# Fitting an antibody Fv to a bacterial DUF4304 protein

A phenylalanine stands out from an alanine-rich helix on the target, a bacterial DUF4304 domain-containing protein. That helix, a neighbouring one and nearby loops bearing aspartates make up the binding site. All structures here are computed, and each effect on binding comes from calculation rather than experiment.

Target sequence: MDMKRWLDTLLSELQTEYLKSAGYRKQGRTFSRSRSGYTERFNVQGSSWNGTGVKWRFYLNVGIEFNDVPPELYWSYFSHTHWAARAEALVTDAPSDWNYDSNTDRVALKALLAQTIFAASRTLEARSADLRAEYLNKHYASRKSVGT

Starting Fv: VH: QVQLQQSDAELVKPGASVKISCKASGYSFTNFVMHWAKQKPEQGLEWIGYIIPNKSSTKYNEKFKGKATLTADKSSSTAYMQLNSLTSEDSAVYFCKRSPFAHWGQGTTLTVSS VL: DIQMTQSPASLSVSVGETVTITCRASENIIFMIAWYQQKQGKSPQLLVYAASKLLDGVPSRFSGSGSGTQYSLKINSLQSEDFGSYYCQHEFDFTMTFGGGTRLEIK

HC and LC mark the antibody's heavy and light chains, each numbered sequentially. Initially, HC CDR-H2 meets the target loop around Asp93, CDR-H3 lies against the target helix at Ala108 and Ala111, and the LC reaches from target Tyr18 to Phe118. Each candidate is built on the current lead and compared with it.

## HC Tyr50→Ser, HC Phe101→Trp and LC Met32→Asn

Together, these mutations are predicted to impair binding severely, and no reliable pose emerges. In the starting design, HC Tyr50 hydrogen-bonds to target Asp93, HC Phe101 touches target Ala111, and LC Met32 lies among target Tyr18, Ala111, Ala114, Gln115 and Phe118. Lost reach, added bulk or misplaced polarity could each be responsible. The starting design remains the lead.

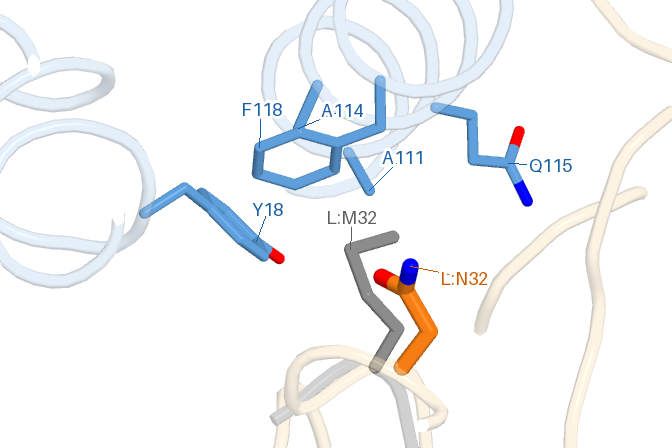
LC Met32→Asn, laid onto the starting pose near target Tyr18, Ala111 and Phe118, with the old side chain gray, the new one orange and target residues blue. Only one of the repeated predictions is pictured each time, with dashes for its possible hydrogen bonds; the text counts only contacts that most of the models share.

## HC Ser57→His

The modelled interaction gets stronger. Histidine keeps the hydrogen bond that serine makes from CDR-H2 to target Asp93 and also rests against target Thr92, so the ring plausibly adds packing without sacrificing a polar partner. Elsewhere, HC Phe101 reaches target Val107 and LC Lys53 forms a salt bridge with target Glu17, while LC Phe94 leaves target Val91. This becomes the current lead.

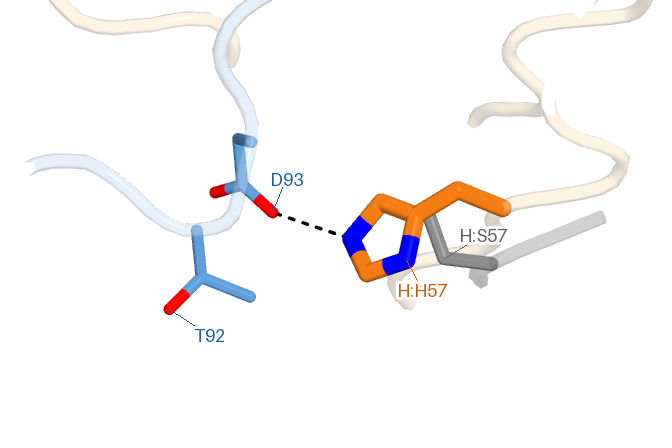
HC Ser57→His beside target Thr92 and Asp93.

## LC Glu91→Gln

Predicted binding falls sharply, and the complex cannot be modelled with confidence. LC Glu91, in CDR-L3, hydrogen-bonds to target Gln115 through its backbone, which glutamine could also do. The contacts therefore leave the loss unexplained, and the glutamate stays.

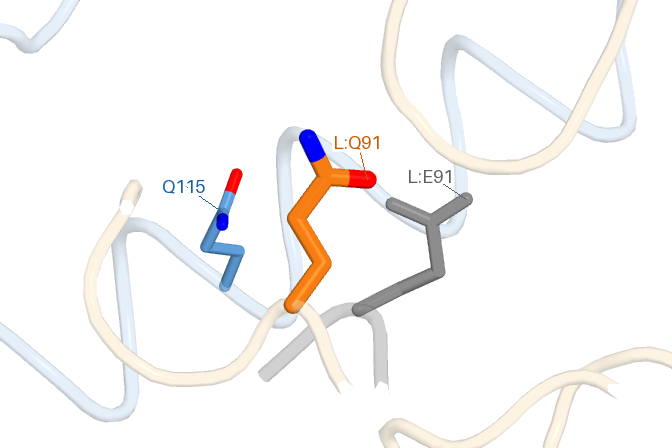
LC Glu91→Gln near target Gln115.

## LC Phe92→Trp

This mutation is predicted to impair binding. In the current lead, this CDR-L3 phenylalanine lies against target Phe118; tryptophan keeps that contact and extends to target Arg122. The extra contact brings no benefit, perhaps because the larger ring fits less comfortably, and the lead is unchanged.

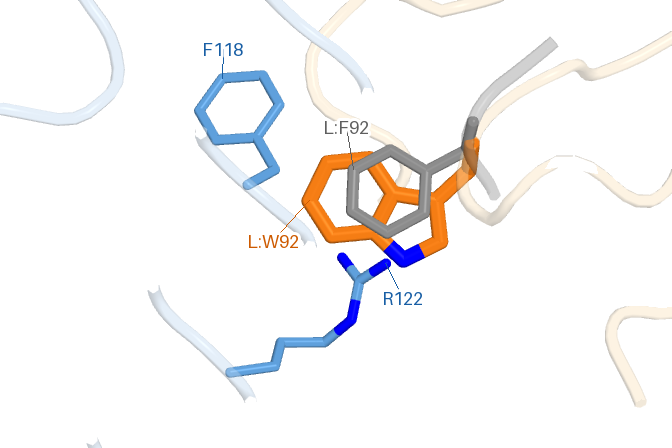
LC Phe92→Trp with target Phe118 and Arg122.

## LC Met32→Thr

The modelled interaction becomes much weaker, with no dependable pose. From CDR-L1, methionine reaches the largely nonpolar patch of target Tyr18, Ala111, Ala114 and Phe118. Threonine is short, branched and polar, and probably cannot fill that space, as may also be true of the earlier asparagine. Methionine is retained.

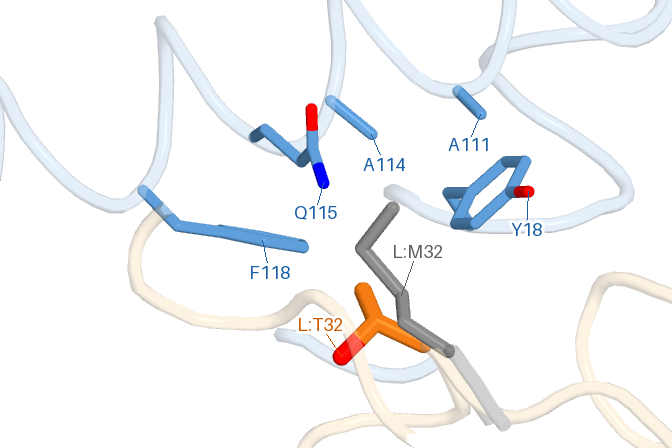
LC Met32→Thr with target Tyr18, Ala111, Ala114, Gln115 and Phe118.

## HC Phe32→Asn

Binding is predicted to weaken. The CDR-H1 phenylalanine covers target Ala108 and Leu112, whereas asparagine only grazes the leucine, a likely loss of hydrophobic burial. Other contacts shift too, including loss of the hydrogen bond from HC Asn31 to the backbone of target Asn99. The lead keeps its phenylalanine.

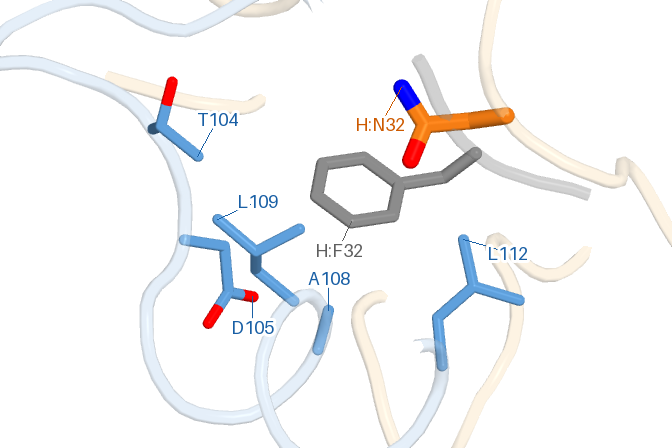
HC Phe32→Asn near target Ala108, Leu109 and Leu112.

## LC Asp93→Tyr

Here the prediction is a large drop in binding. The CDR-L3 aspartate scarcely meets target Arg122, while tyrosine hydrogen-bonds to it and lies against target Phe118 and Ala119. LC Glu27 also gains a salt bridge to that arginine.

However, HC His57 loses its hydrogen bond to target Asp93, LC Lys53 its salt bridge to target Glu17, and LC Met32 its contact with target Ala114. The local gain may come at the cost of seating the whole Fv, and the mutation is dropped.

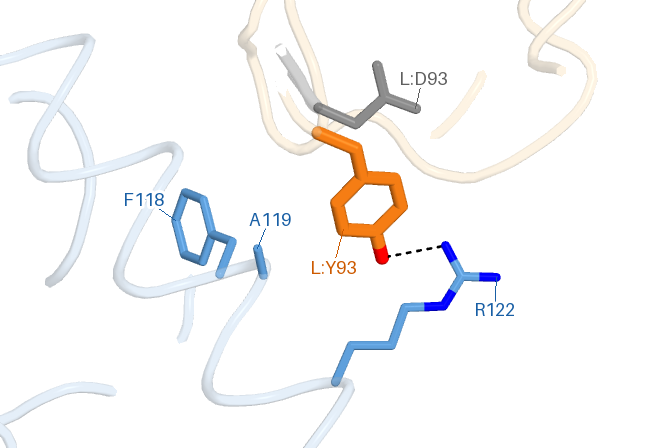
LC Asp93→Tyr beside target Phe118, Ala119 and Arg122.

## HC Pro100→Phe

On this lead, the mutation is predicted to impair binding greatly. The CDR-H3 proline sits on target Ala108, Ala111 and Leu112, and phenylalanine adds target Gln115. Yet HC Phe32 loses target Leu112, HC Phe101 loses target Val107, and LC Met32 loses target Ala111. The ring seems to displace its neighbours in this setting, so proline stays for now.

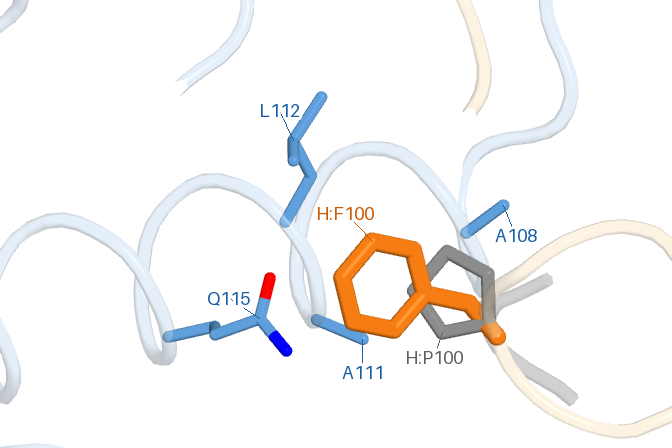
HC Pro100→Phe against target Ala108, Ala111, Leu112 and Gln115.

## LC Glu91→Ser

The modelled interaction is far weaker. The backbone hydrogen bond to target Gln115 survives, although HC Phe101 loses target Val107 and the salt bridge between LC Lys53 and target Glu17 disappears. Since glutamine also fares badly, the carboxylate may help organise the antibody's own loops, though these contacts cannot establish that. Glutamate is kept.

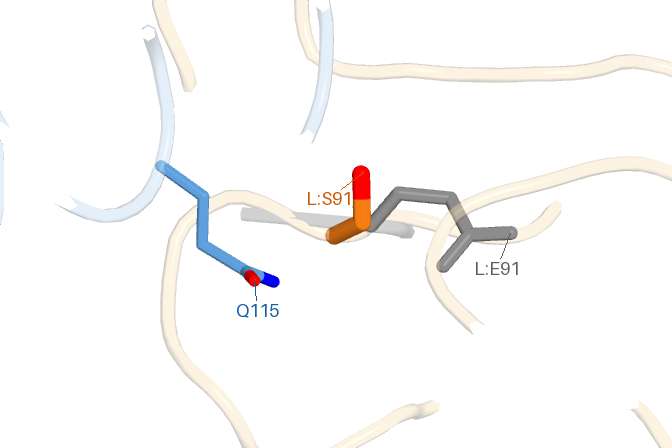
LC Glu91→Ser near target Gln115.

## LC Ile30→His

Histidine is predicted to improve binding. Both the old and new CDR-L1 side chains lie against target Phe118, so the contacts offer no clear explanation. A flat, partly polar ring might suit this aromatic neighbour better than a branched aliphatic group. The mutation joins HC His57 in the current lead.

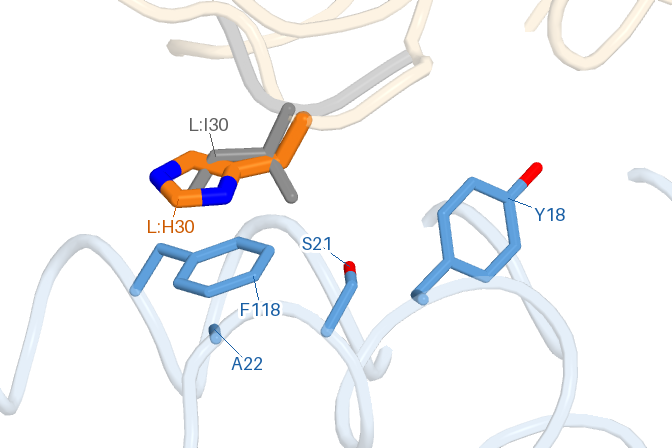
LC Ile30→His with target Tyr18, Ser21, Ala22 and Phe118.

## HC Phe101→Gln

Computed binding suffers heavily. The CDR-H3 phenylalanine spans target Val107 and Ala111; glutamine keeps the valine but exchanges Ala111 for Ala108, and HC His57 comes away from target Thr92. These small nonpolar target side chains offer an amide no hydrogen-bonding partner, which probably favors the ring. The lead stands.

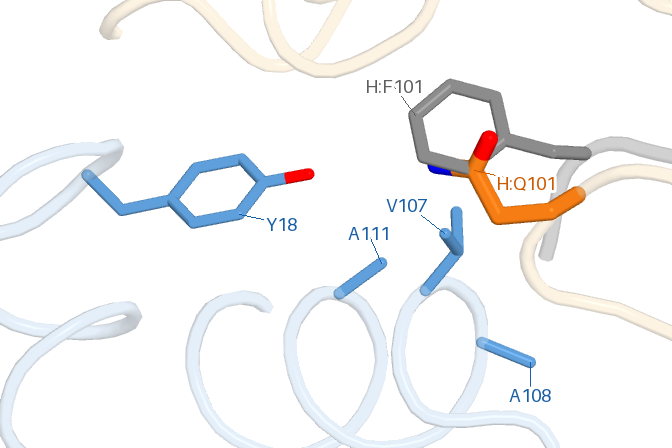
HC Phe101→Gln near target Val107, Ala108 and Ala111.

## HC Ile52→Asn, HC Pro100→Phe and LC Phe92→Tyr

With this combination, the modelled interaction gets stronger. In CDR-H2, asparagine preserves isoleucine's contact with target Asp93 and adds a hydrogen bond. LC Tyr92 stays on target Phe118 and both touches and hydrogen-bonds to target Arg122; tryptophan made no such bond.

HC Phe100 again extends proline's footprint to target Gln115, but now its neighbours keep their contacts. It may be accommodated differently on this background, which includes LC His30, or its cost may simply be outweighed. No single mutation can take the credit, and all three pass into the current lead.

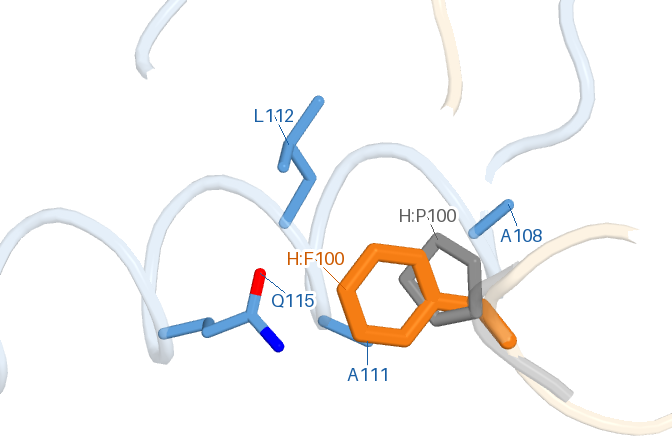
HC Pro100→Phe with target Ala108, Ala111, Leu112 and Gln115.

## LC Tyr49→Phe

Predicted binding is essentially unchanged. Either ring at this framework position rests on target Val107, suggesting that the hydroxyl contributes little. The lead retains tyrosine.

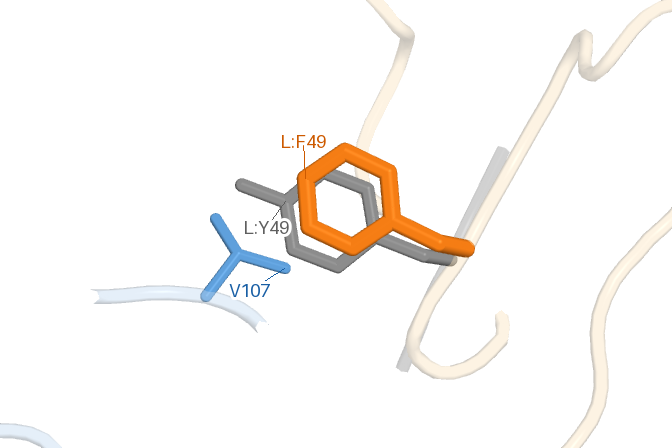
LC Tyr49→Phe beside target Val107.

## LC Phe31→Ile, LC Ala50→Pro and LC Phe94→Gln

This candidate is predicted to impair binding markedly. In CDR-L1, isoleucine gives up phenylalanine's contact with target Ser21 and only brushes target Glu17 and Tyr18. In CDR-L2, proline touches target Tyr18 as alanine does. In CDR-L3, glutamine trades packing on target Val91, Asp93 and Gln115 for a hydrogen bond to the backbone of target Thr92.

Meanwhile, HC Lys55 loses its hydrogen bonds to the backbone of target Thr92 and Ala94. Lost aromatic packing and a disturbed grip on this loop are plausible causes, but the mutations cannot be separated, and none is kept.

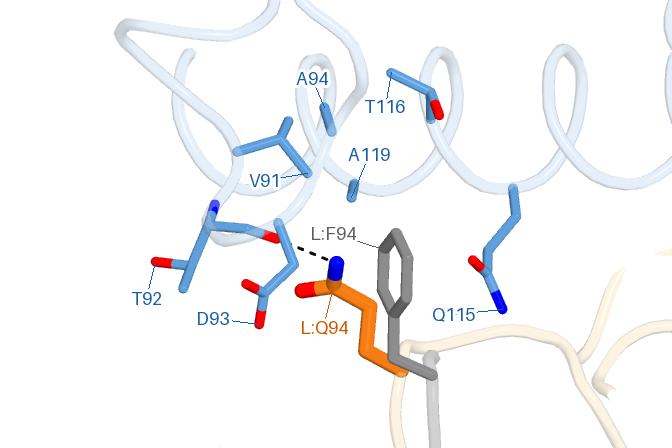
LC Phe94→Gln near target Val91, Thr92, Asp93 and Gln115.

## The resulting design

The best design carries HC Ile52→Asn, Ser57→His and Pro100→Phe, with LC Ile30→His and Phe92→Tyr. Its interface is modelled confidently, and it is predicted to bind far better than the starting Fv.

Final sequence: VH: QVQLQQSDAELVKPGASVKISCKASGYSFTNFVMHWAKQKPEQGLEWIGYINPNKSHTKYNEKFKGKATLTADKSSSTAYMQLNSLTSEDSAVYFCKRSFFAHWGQGTTLTVSS VL: DIQMTQSPASLSVSVGETVTITCRASENIHFMIAWYQQKQGKSPQLLVYAASKLLDGVPSRFSGSGSGTQYSLKINSLQSEDFGSYYCQHEYDFTMTFGGGTRLEIK

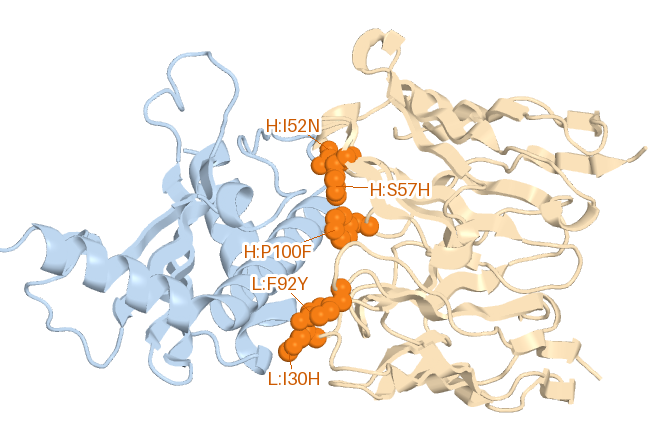
The whole final complex, with the target pale blue, the binder pale orange and side chains that differ from the start as orange spheres.

## What this target wants

The predictions favor hydrophobic cover across the target helices: aromatic rings at HC 32 and 101 over target Val107, Ala108, Ala111 and Leu112, and methionine at LC 32 between target Tyr18 and Phe118. Target Phe118 also suits histidine at LC 30, and accepts a tyrosine at LC 92 that reaches target Arg122.

Around target Asp93, the favored design offers hydrogen-bond donors from HC Tyr50, Asn52 and His57, while HC Lys55 holds the loop backbone. Salt bridges join HC Arg98 to target Asp105 and LC Lys53 to target Glu17.

The models argue against polar replacements on the hydrophobic patches, glutamine or serine in place of LC Glu91, tryptophan at LC 92 and tyrosine at LC 93. Phenylalanine at HC 100 is supported only alongside the other mutations. Added bulk is disfavored whenever its new contacts come at the expense of established ones.